Editing a minibinder against the Holliday junction resolvase RusA

Target, RusA from Carboxydocella: MSCGKEVFEFVVPGRPVPAVRMTQRGKFVKERAQQYLAYKEAVAWYAVRAGVRRINGPVAVEIIIHLADKKAGDWDNYGKAITDALNKVAYKDDRQIVDGRVIKRLCDKGEERAEVRIWKVEEVEQCG

Starting binder: EDEEFRSMVRAWALIQGPEGAERLRRFIRREPRRARRLLRRFAAEMDRASPRQRSAIVRRFRRRLAEEQ

Co-folded model of the target and the binder:
């Protein structure tokens, strides 16, 4: 990187939790909401601990979701959980994300995690 | 020199809110070595915990800090 571009990287250990809709449907909805909120709190903790700071302007995000099973499903909901958690952490609003990539990978049990990379989007030019 | 400690303080402030951040700041001023040990223990417990255990860890350490003042 000849232009001094800063890339923030961090890992959230443990099985990733997908985003859920906040609807009122008894204790099952409450329990899943609590799990989701706790996961977002953990994402924020690991991001800030790793030195993530707010980026002004357009942002790119790459998220690798490691799961120990081949559950089909809502890959975007795993990404949504993390991008929501980074509001007011890596950016003011996730609408700043103009380039987002979510990749699901199979892993061994005990190796479940999310790997996150975040950087500012700039024009592709060589710096002198 | 304590960039890791400063990062942990910022992360704590984020997840505990303004009251938790203020309690931590007061504790750091009074007993900086004990505050540093508390945060390192918290981080170690978070790293070892399953995702299900994390909320309980956060609540326990919030309570511990409140008992310091």
């Amino acid at each position: 990187m000849s232009c001094g571009k800063e890339v923030f990287e961090f890992v959230v250990p443990g099985r990733p939790v997908p985003a859920v809709r906040m609807t009122q449907r008894g204790k099952f909805v409450k329990e899943r909401a609590q799990q989701y909120l706790a996961y977002k709190e953990a994402v924020a903790w690991y991001a800030v601990r790793a030195g993530v700071r707010r980026i002004n302007g357009p942002v790119a995000v790459e998220i690798i979701i490691h799961l120990a099973d081949k559950k089909a499903g809502d890959w975007d909901n795993y990404g949504k959980a993390i991008t929501d958690a980074l509001n007011k952490v890596a950016y003011k609003d996730d609408r700043q994300i103009v380039d987002g990539r979510v990749i699901k990978r199979l892993c061994d049990k005990g190796e479940e995690r999310a790997e996150v990379r975040i950087w500012k989007v700039e024009e592709v030019e060589q710096c002198g | 020199e304590d960039e890791e400690f400063r990062s942990m303080v910022r992360a704590w402030a984020l997840i505990q809110g303004p009251e938790g951040a203020e309690r931590l700041r007061r504790f750091i001023r009074r007993e900086p070595r004990r505050a540093r040990r508390l945060l390192r223990r918290f981080a170690a417990e978070m790293d070892r915990a399953s995702p299900r255990q994390r909320s309980a860890i956060v609540r326990r350490f919030r309570r511990r800090l409140a008992e310091e003042q």

All structures and effects on binding described here are computed predictions, not laboratory measurements.

1. Problem: The starting binder is the first template, meaning the best design so far. Its Met8 rests against target Arg49, while its Glu67 makes no steady contact. What does M8L+E67A do? Solution: The variant scores above the template and replaces it. Leu8 keeps target Arg49 and also reaches Trp45. This added hydrophobic contact is the likely benefit, though neither edit is tested alone.

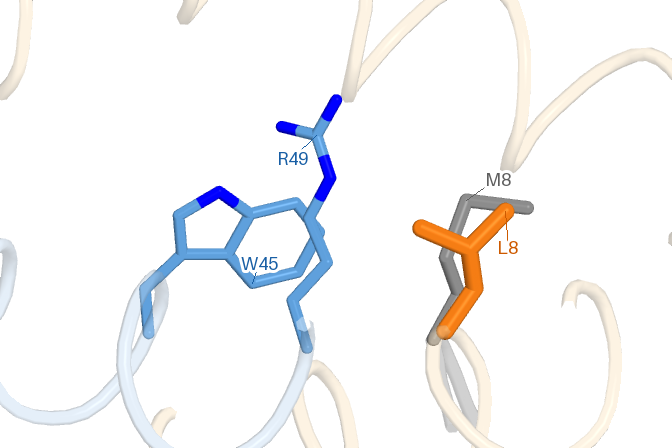
M8L beside target Trp45 and Arg49, with the old side chain gray, the new one orange and target residues blue. The close-ups each come from a single predicted structure, whose polar contacts are dashed; the text follows the consensus of the predictions, so the two can differ.

2. Problem: Binder Ala11 nestles among target Trp45, Val48 and Arg49, and binder Arg62 grazes target Glu41. How does A11R+R62I fare? Solution: It scores far below the template and is dropped. No reliable binding pose emerges. Arginine may be too large for the space alanine fills, but R62I could share the blame.

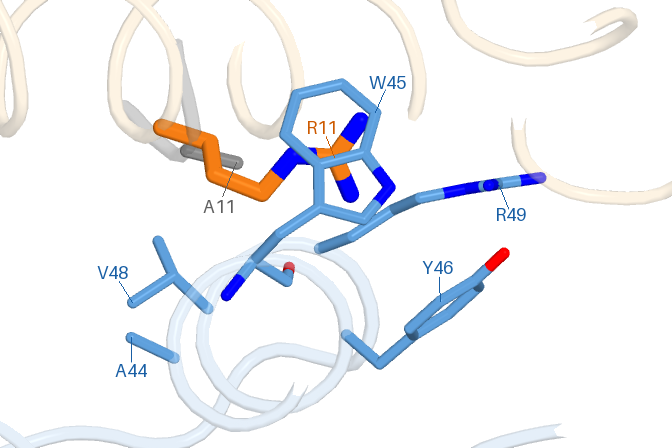
A11R, overlaid on the template's pose, near target Trp45, Val48 and Arg49.

3. Problem: In the binder's first helix, Arg10 lies against target Val48 and the similarly charged Arg53. What follows from R10E? Solution: By the score, the variant is inferior, so Arg10 stays. Glu10 only brushes those two target residues, suggesting that lost packing outweighs any relief from charge repulsion.

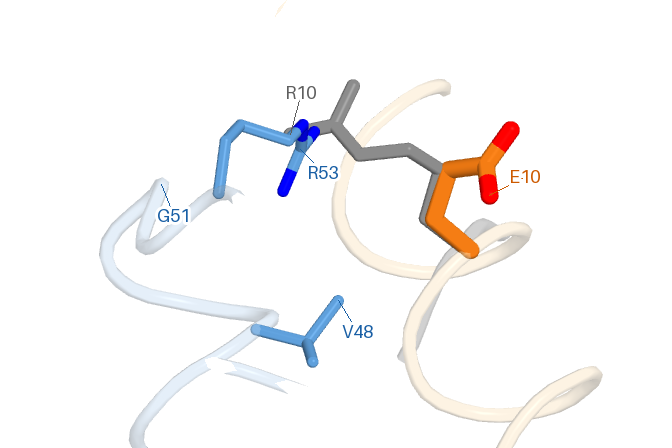
R10E with target Val48, Gly51 and Arg53.

4. Problem: Pro51, in the binder's fourth helix, sits against target Gly14. How does P51S compare? Solution: It scores below the template and is set aside. Ser51 leaves Gly14 and only skims target Arg15, Val17 and Tyr39. Proline's rigid ring probably fits this surface more snugly.

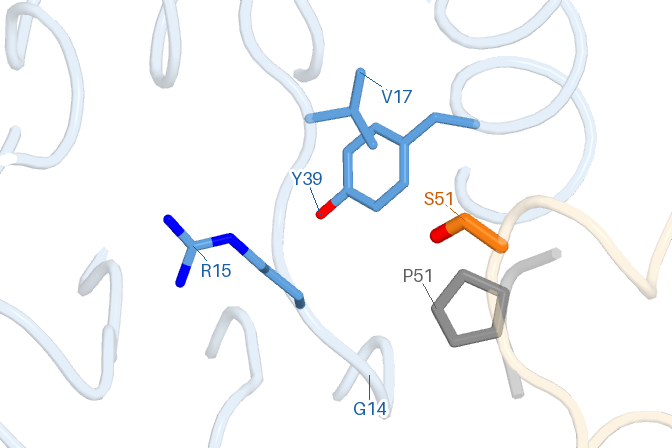
P51S with target Gly14, Arg15, Val17 and Tyr39.

5. Problem: Ala43, in the binder's third helix, contacts target Trp45, and binder Val58 lightly touches target Glu41. What does A43D+V58I bring? Solution: The template remains superior by the score. Ile58 still grazes Glu41, and Asp43 keeps Trp45 while adding a salt bridge to target Arg49. However, binder Leu8 and Phe42 lose Trp45, and binder Ser7 stops packing against Arg49. These losses may cost more than the bridge supplies.

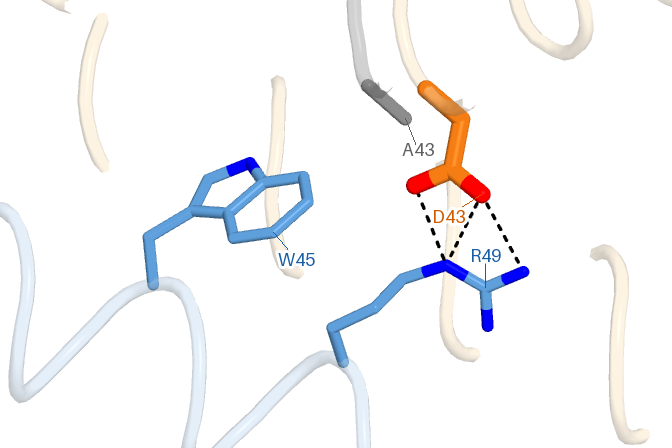
A43D with target Trp45 and Arg49.

6. Problem: Binder Arg10 meets target Val48 and Arg53, while binder Asp47 hydrogen-bonds to target Tyr46 and forms a salt bridge with Arg49. Where does R10K+D47G land? Solution: It scores far below the template, which stands. The binder cannot be placed with confidence. Glycine removes the acidic side chain and may loosen the helix, although lysine's effect cannot be separated out.

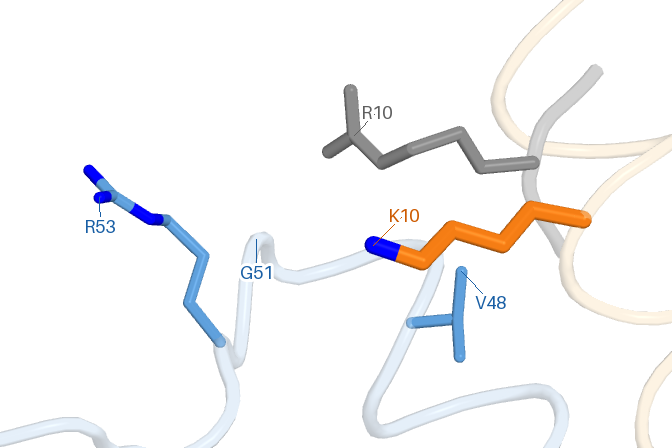
R10K with target Val48, Gly51 and Arg53.

7. Problem: Binder Asp47 still bonds to target Tyr46 and Arg49. What happens when D47E lengthens it by one carbon? Solution: Superior by the score, this variant becomes the template. Glu47 itself holds no steady contact, so the gain may be indirect. Binder Ser7 trades packing for a hydrogen bond to target Arg49, and binder Arg10 bonds to the target's Val89 backbone and no longer crowds Arg53. Binder Trp12 takes over from Leu8 against target Trp45.

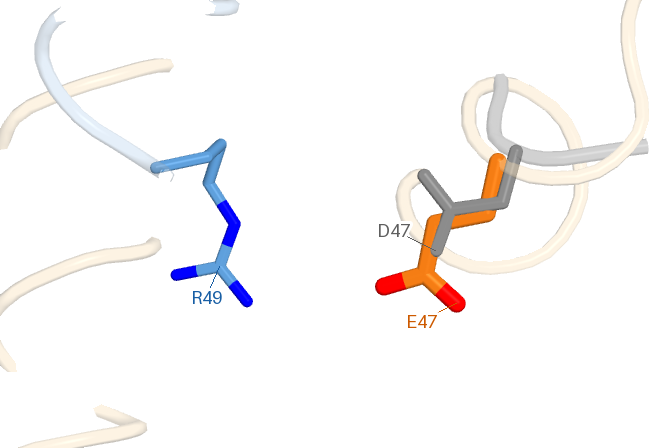
D47E near target Arg49, with the earlier binder overlaid on the new pose.

8. Problem: Arg54, in the binder's fourth helix, hydrogen-bonds to the backbone of target Pro13 and leans on target Ala42 and Tyr46. What is the effect of R54K? Solution: The variant scores far below the template, and Arg54 is retained. No dependable pose is found. Since lysine preserves the charge, arginine's reach and hydrogen-bonding geometry probably matter.

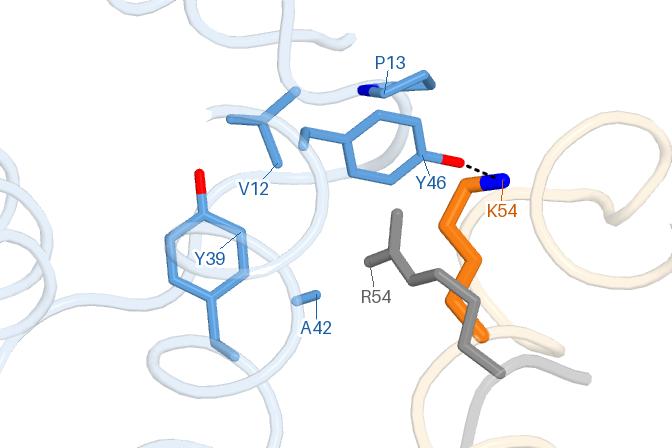
R54K with target Pro13, Ala42 and Tyr46.

9. Problem: Binder Ile15 lies against target Glu41 and Trp45, and binder Ala43 also meets Trp45. How does I15Y+A43R perform? Solution: It is far inferior by the score and is discarded. Its placement is uncertain. The larger side chains may overcrowd Trp45, with either or both responsible.

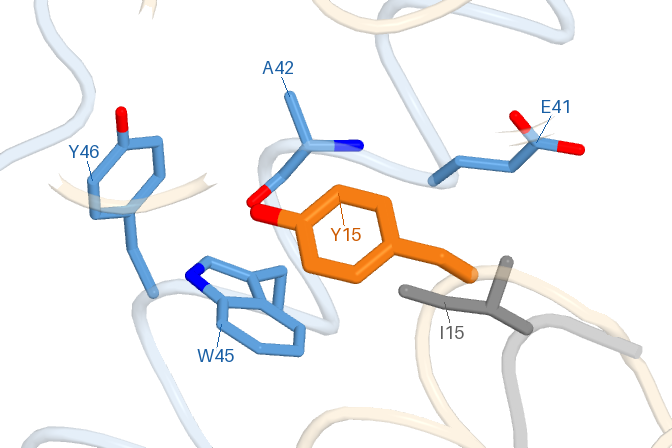
I15Y, overlaid on the template's pose, near target Glu41 and Trp45.

10. Problem: Binder Arg10 contacts target Val48 and bonds to the backbones of Val52 and Val89, while binder Ala11 touches target Trp45 and Val48. What comes of R10E+A11L? Solution: The template scores far above this variant and stays. No convincing pose results. R10E alone carries a smaller penalty on an earlier template, so leucine's bulk plausibly adds to the damage.

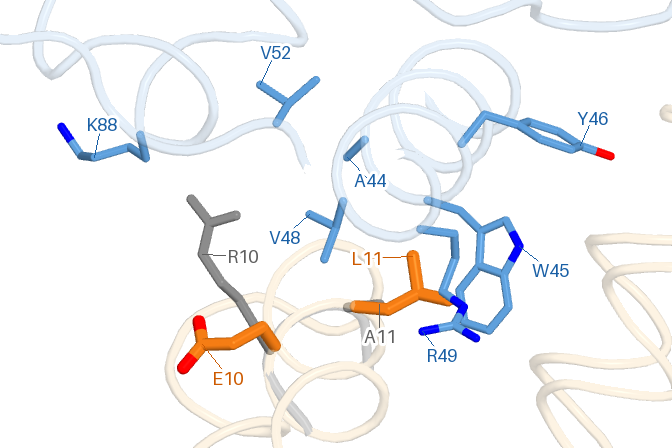
R10E+A11L, overlaid on the template's pose, near target Trp45, Val48 and Val52.

11. Problem: Binder Ser7 hydrogen-bonds to target Arg49, and binder Arg54 engages target Pro13, Ala42 and Tyr46. What does S7Y+R54E do? Solution: It scores far below the template, and neither edit is kept. The pose is unresolved. Glutamate cannot donate arginine's hydrogen bond, a likely cause, though tyrosine's part is unknown.

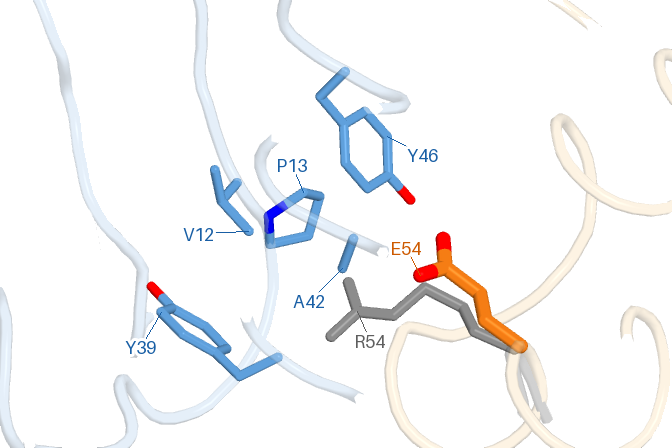
R54E, overlaid on the template's pose, near target Pro13, Ala42 and Tyr46.

12. Problem: Binder Arg54 has those same partners, and its neighbor Ser55 grazes target Ala38. How does R54M+S55I compare? Solution: By the score it is far inferior, leaving the template in place. Met54 preserves packing with target Ala42 and Tyr46, Ile55 settles against Ala38, and binder Pro51 shifts from target Gly14 to Tyr39. The bond to target Pro13 is gone, and packing apparently cannot replace it.

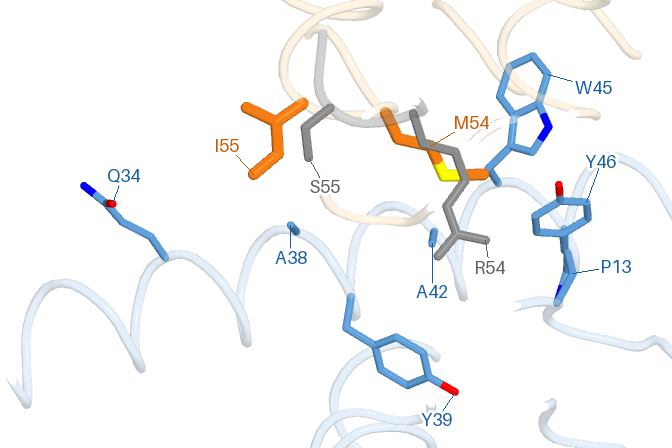
R54M+S55I with target Pro13, Ala38, Ala42 and Tyr46.

13. Problem: Binder Ala11 touches target Trp45 and Val48, and Met46, in the binder's third helix, rests on Trp45. Where does A11G+M46Y land? Solution: It scores above the template, and both edits carry forward. Binder Tyr46 lies against target Trp45 and Glu41 and hydrogen-bonds to the latter, while Gly11 makes only faint contact. Binder Glu47 gains a hydrogen bond to Trp45, though binder Arg10 loses its bond to target Val89. Tyrosine's ring and hydroxyl seem suited to this aromatic and acidic patch, but glycine may contribute too.

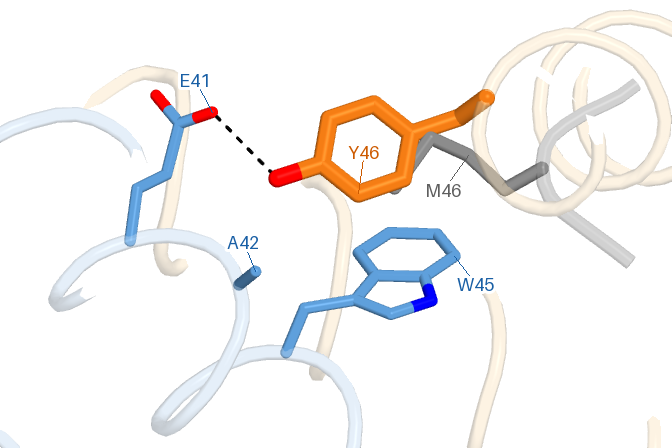
M46Y with target Glu41, Ala42 and Trp45.

14. Problem: Binder Trp12 and Ile15 both contact target Trp45, and Ile15 also meets target Glu41. What follows from W12F+I15H? Solution: The variant is inferior by the score and is not adopted. Both new residues keep Trp45, but His15 loses Glu41. The more polar histidine may fill this spot less well, although its effect is not isolated.

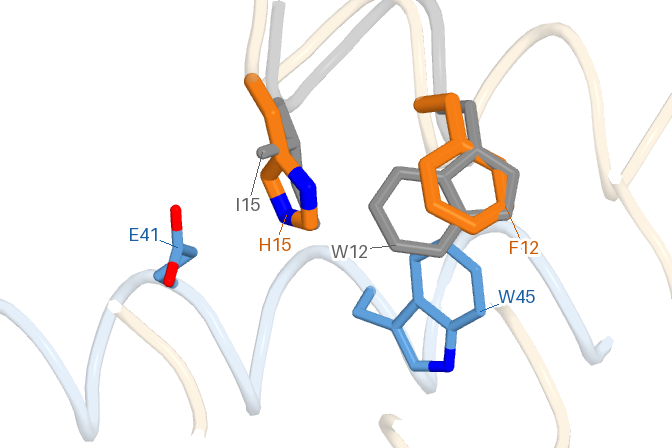
W12F+I15H with target Glu41 and Trp45.

15. Problem: Binder Arg10 rests on target Val48, bonds to the Val52 backbone and sits near Arg53. What is the effect of R10Y? Solution: The variant scores about level with the template, which is kept. Tyr10 retains Val48 but sheds both the hydrogen bond and the charge repulsion, while binder Arg54 gains a bond to target Tyr46. These changes may cancel out.

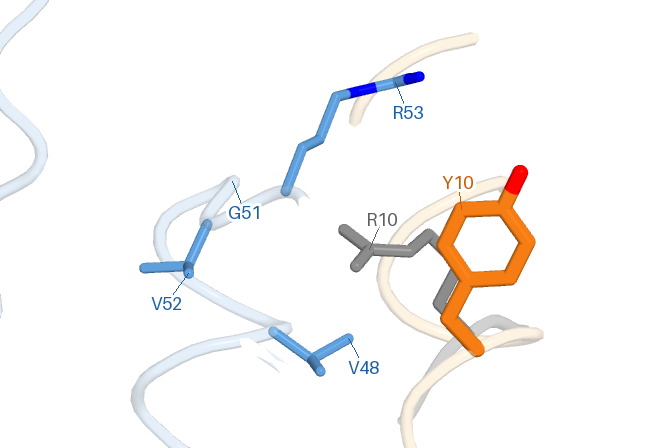
R10Y with target Val48, Val52 and Arg53.

16. Problem: Binder Leu14 contacts target Ala44, and binder Tyr46 engages target Glu41 and Trp45. How does L14M+Y46H fare? Solution: It scores below the template and is dropped. Met14 adds target Val48 and Val89, and His46 meets target Ala42, Trp45 and Tyr46. Yet the Glu41 hydrogen bond disappears, as do binder Ala43's packing and Glu47's hydrogen bond with Trp45. Such losses probably outweigh the wider contact.

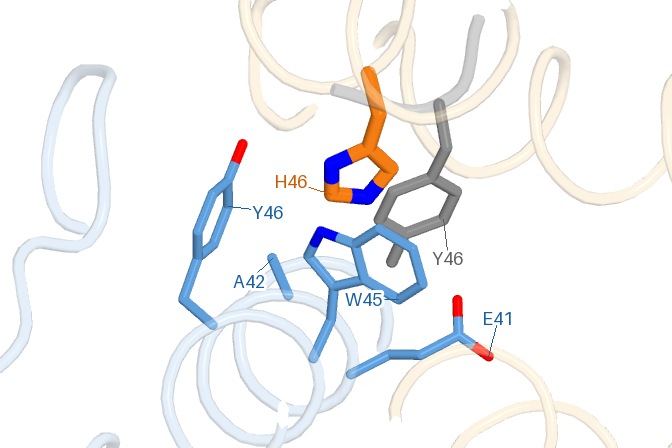
Y46H with target Glu41, Ala42, Trp45 and Tyr46.

17. Problem: Binder Arg10 contacts target Val48 and Val52 close to Arg53, and binder Ile15 spans target Glu41 and Trp45. What does R10E+I15V bring? Solution: The score is essentially unchanged, and the template stays. Val15 keeps only Glu41, while Glu10 forms a salt bridge with Arg53 that is absent in variant 3. That bridge may offset the lost contacts.

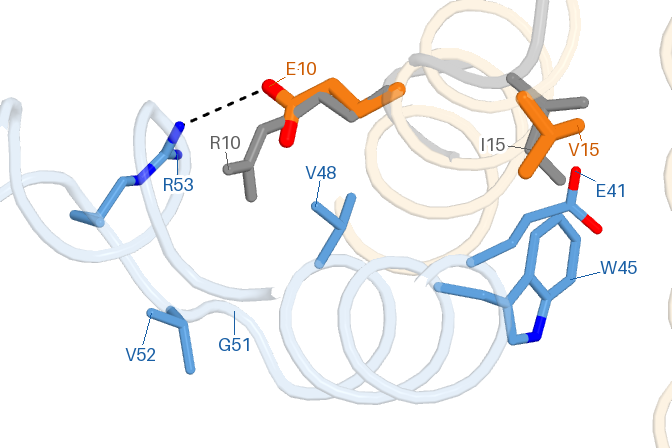
R10E+I15V with target Glu41, Trp45, Val48 and Arg53.

18. Problem: Binder Trp12 lies against target Trp45. What happens with W12L? Solution: The variant roughly ties with the template and does not replace it. Leu12 only brushes Trp45, while binder Leu14 gains target Val89. A large ring therefore seems dispensable at position 12.

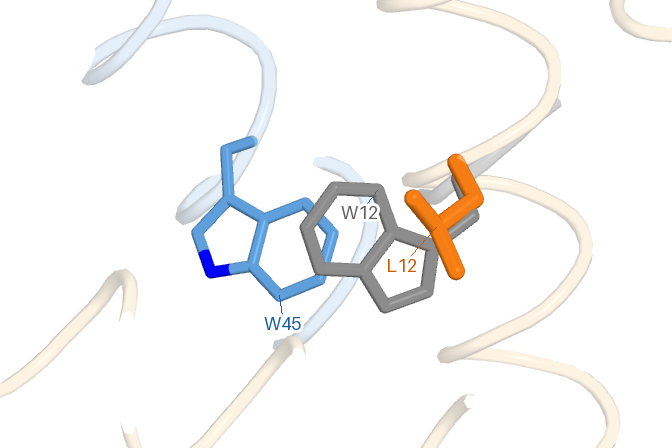
W12L with target Trp45.

The best design is variant 13, which carries M8L+A11G+M46Y+D47E+E67A, scores far above the start and has a confidently predicted interface.

Final binder: EDEEFRSLVRGWALIQGPEGAERLRRFIRREPRRARRLLRRFAAEYERASPRQRSAIVRRFRRRLAAEQ

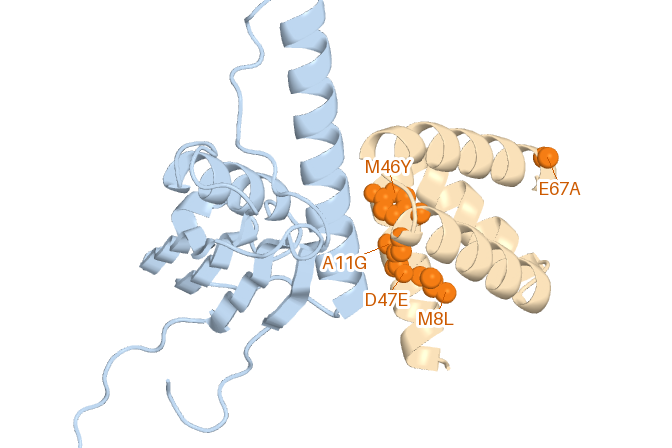
The final complex, with the target pale blue, the binder pale orange and side chains that differ from the start as orange spheres.

The predictions favor a binder whose first and third helices surround target Trp45 and make polar bonds to Glu41 and Arg49 on either side. On the binder's third helix, that means a small Ala43, a tyrosine at 46 and a glutamate at 47. In the final model, Glu47 hydrogen-bonds to target Trp45, touches target Tyr46 and forms a salt bridge with Arg49. On the first helix, they favor a hydrogen-bonding Ser7, hydrophobic residues at 8, 12, 14 and 15, and alanine or glycine at 11. Binder position 10 tolerates several side chains, apparently provided it packs with target Val48 or pairs with Arg53.

The predictions also favor keeping binder Pro51 and especially Arg54, even though neither is among the final model's main contacts. They disfavor variants with bulk at 11, charge at 43, glycine at 47, tyrosine at 15, or histidine at 15 or 46, although each of those warnings comes from paired edits.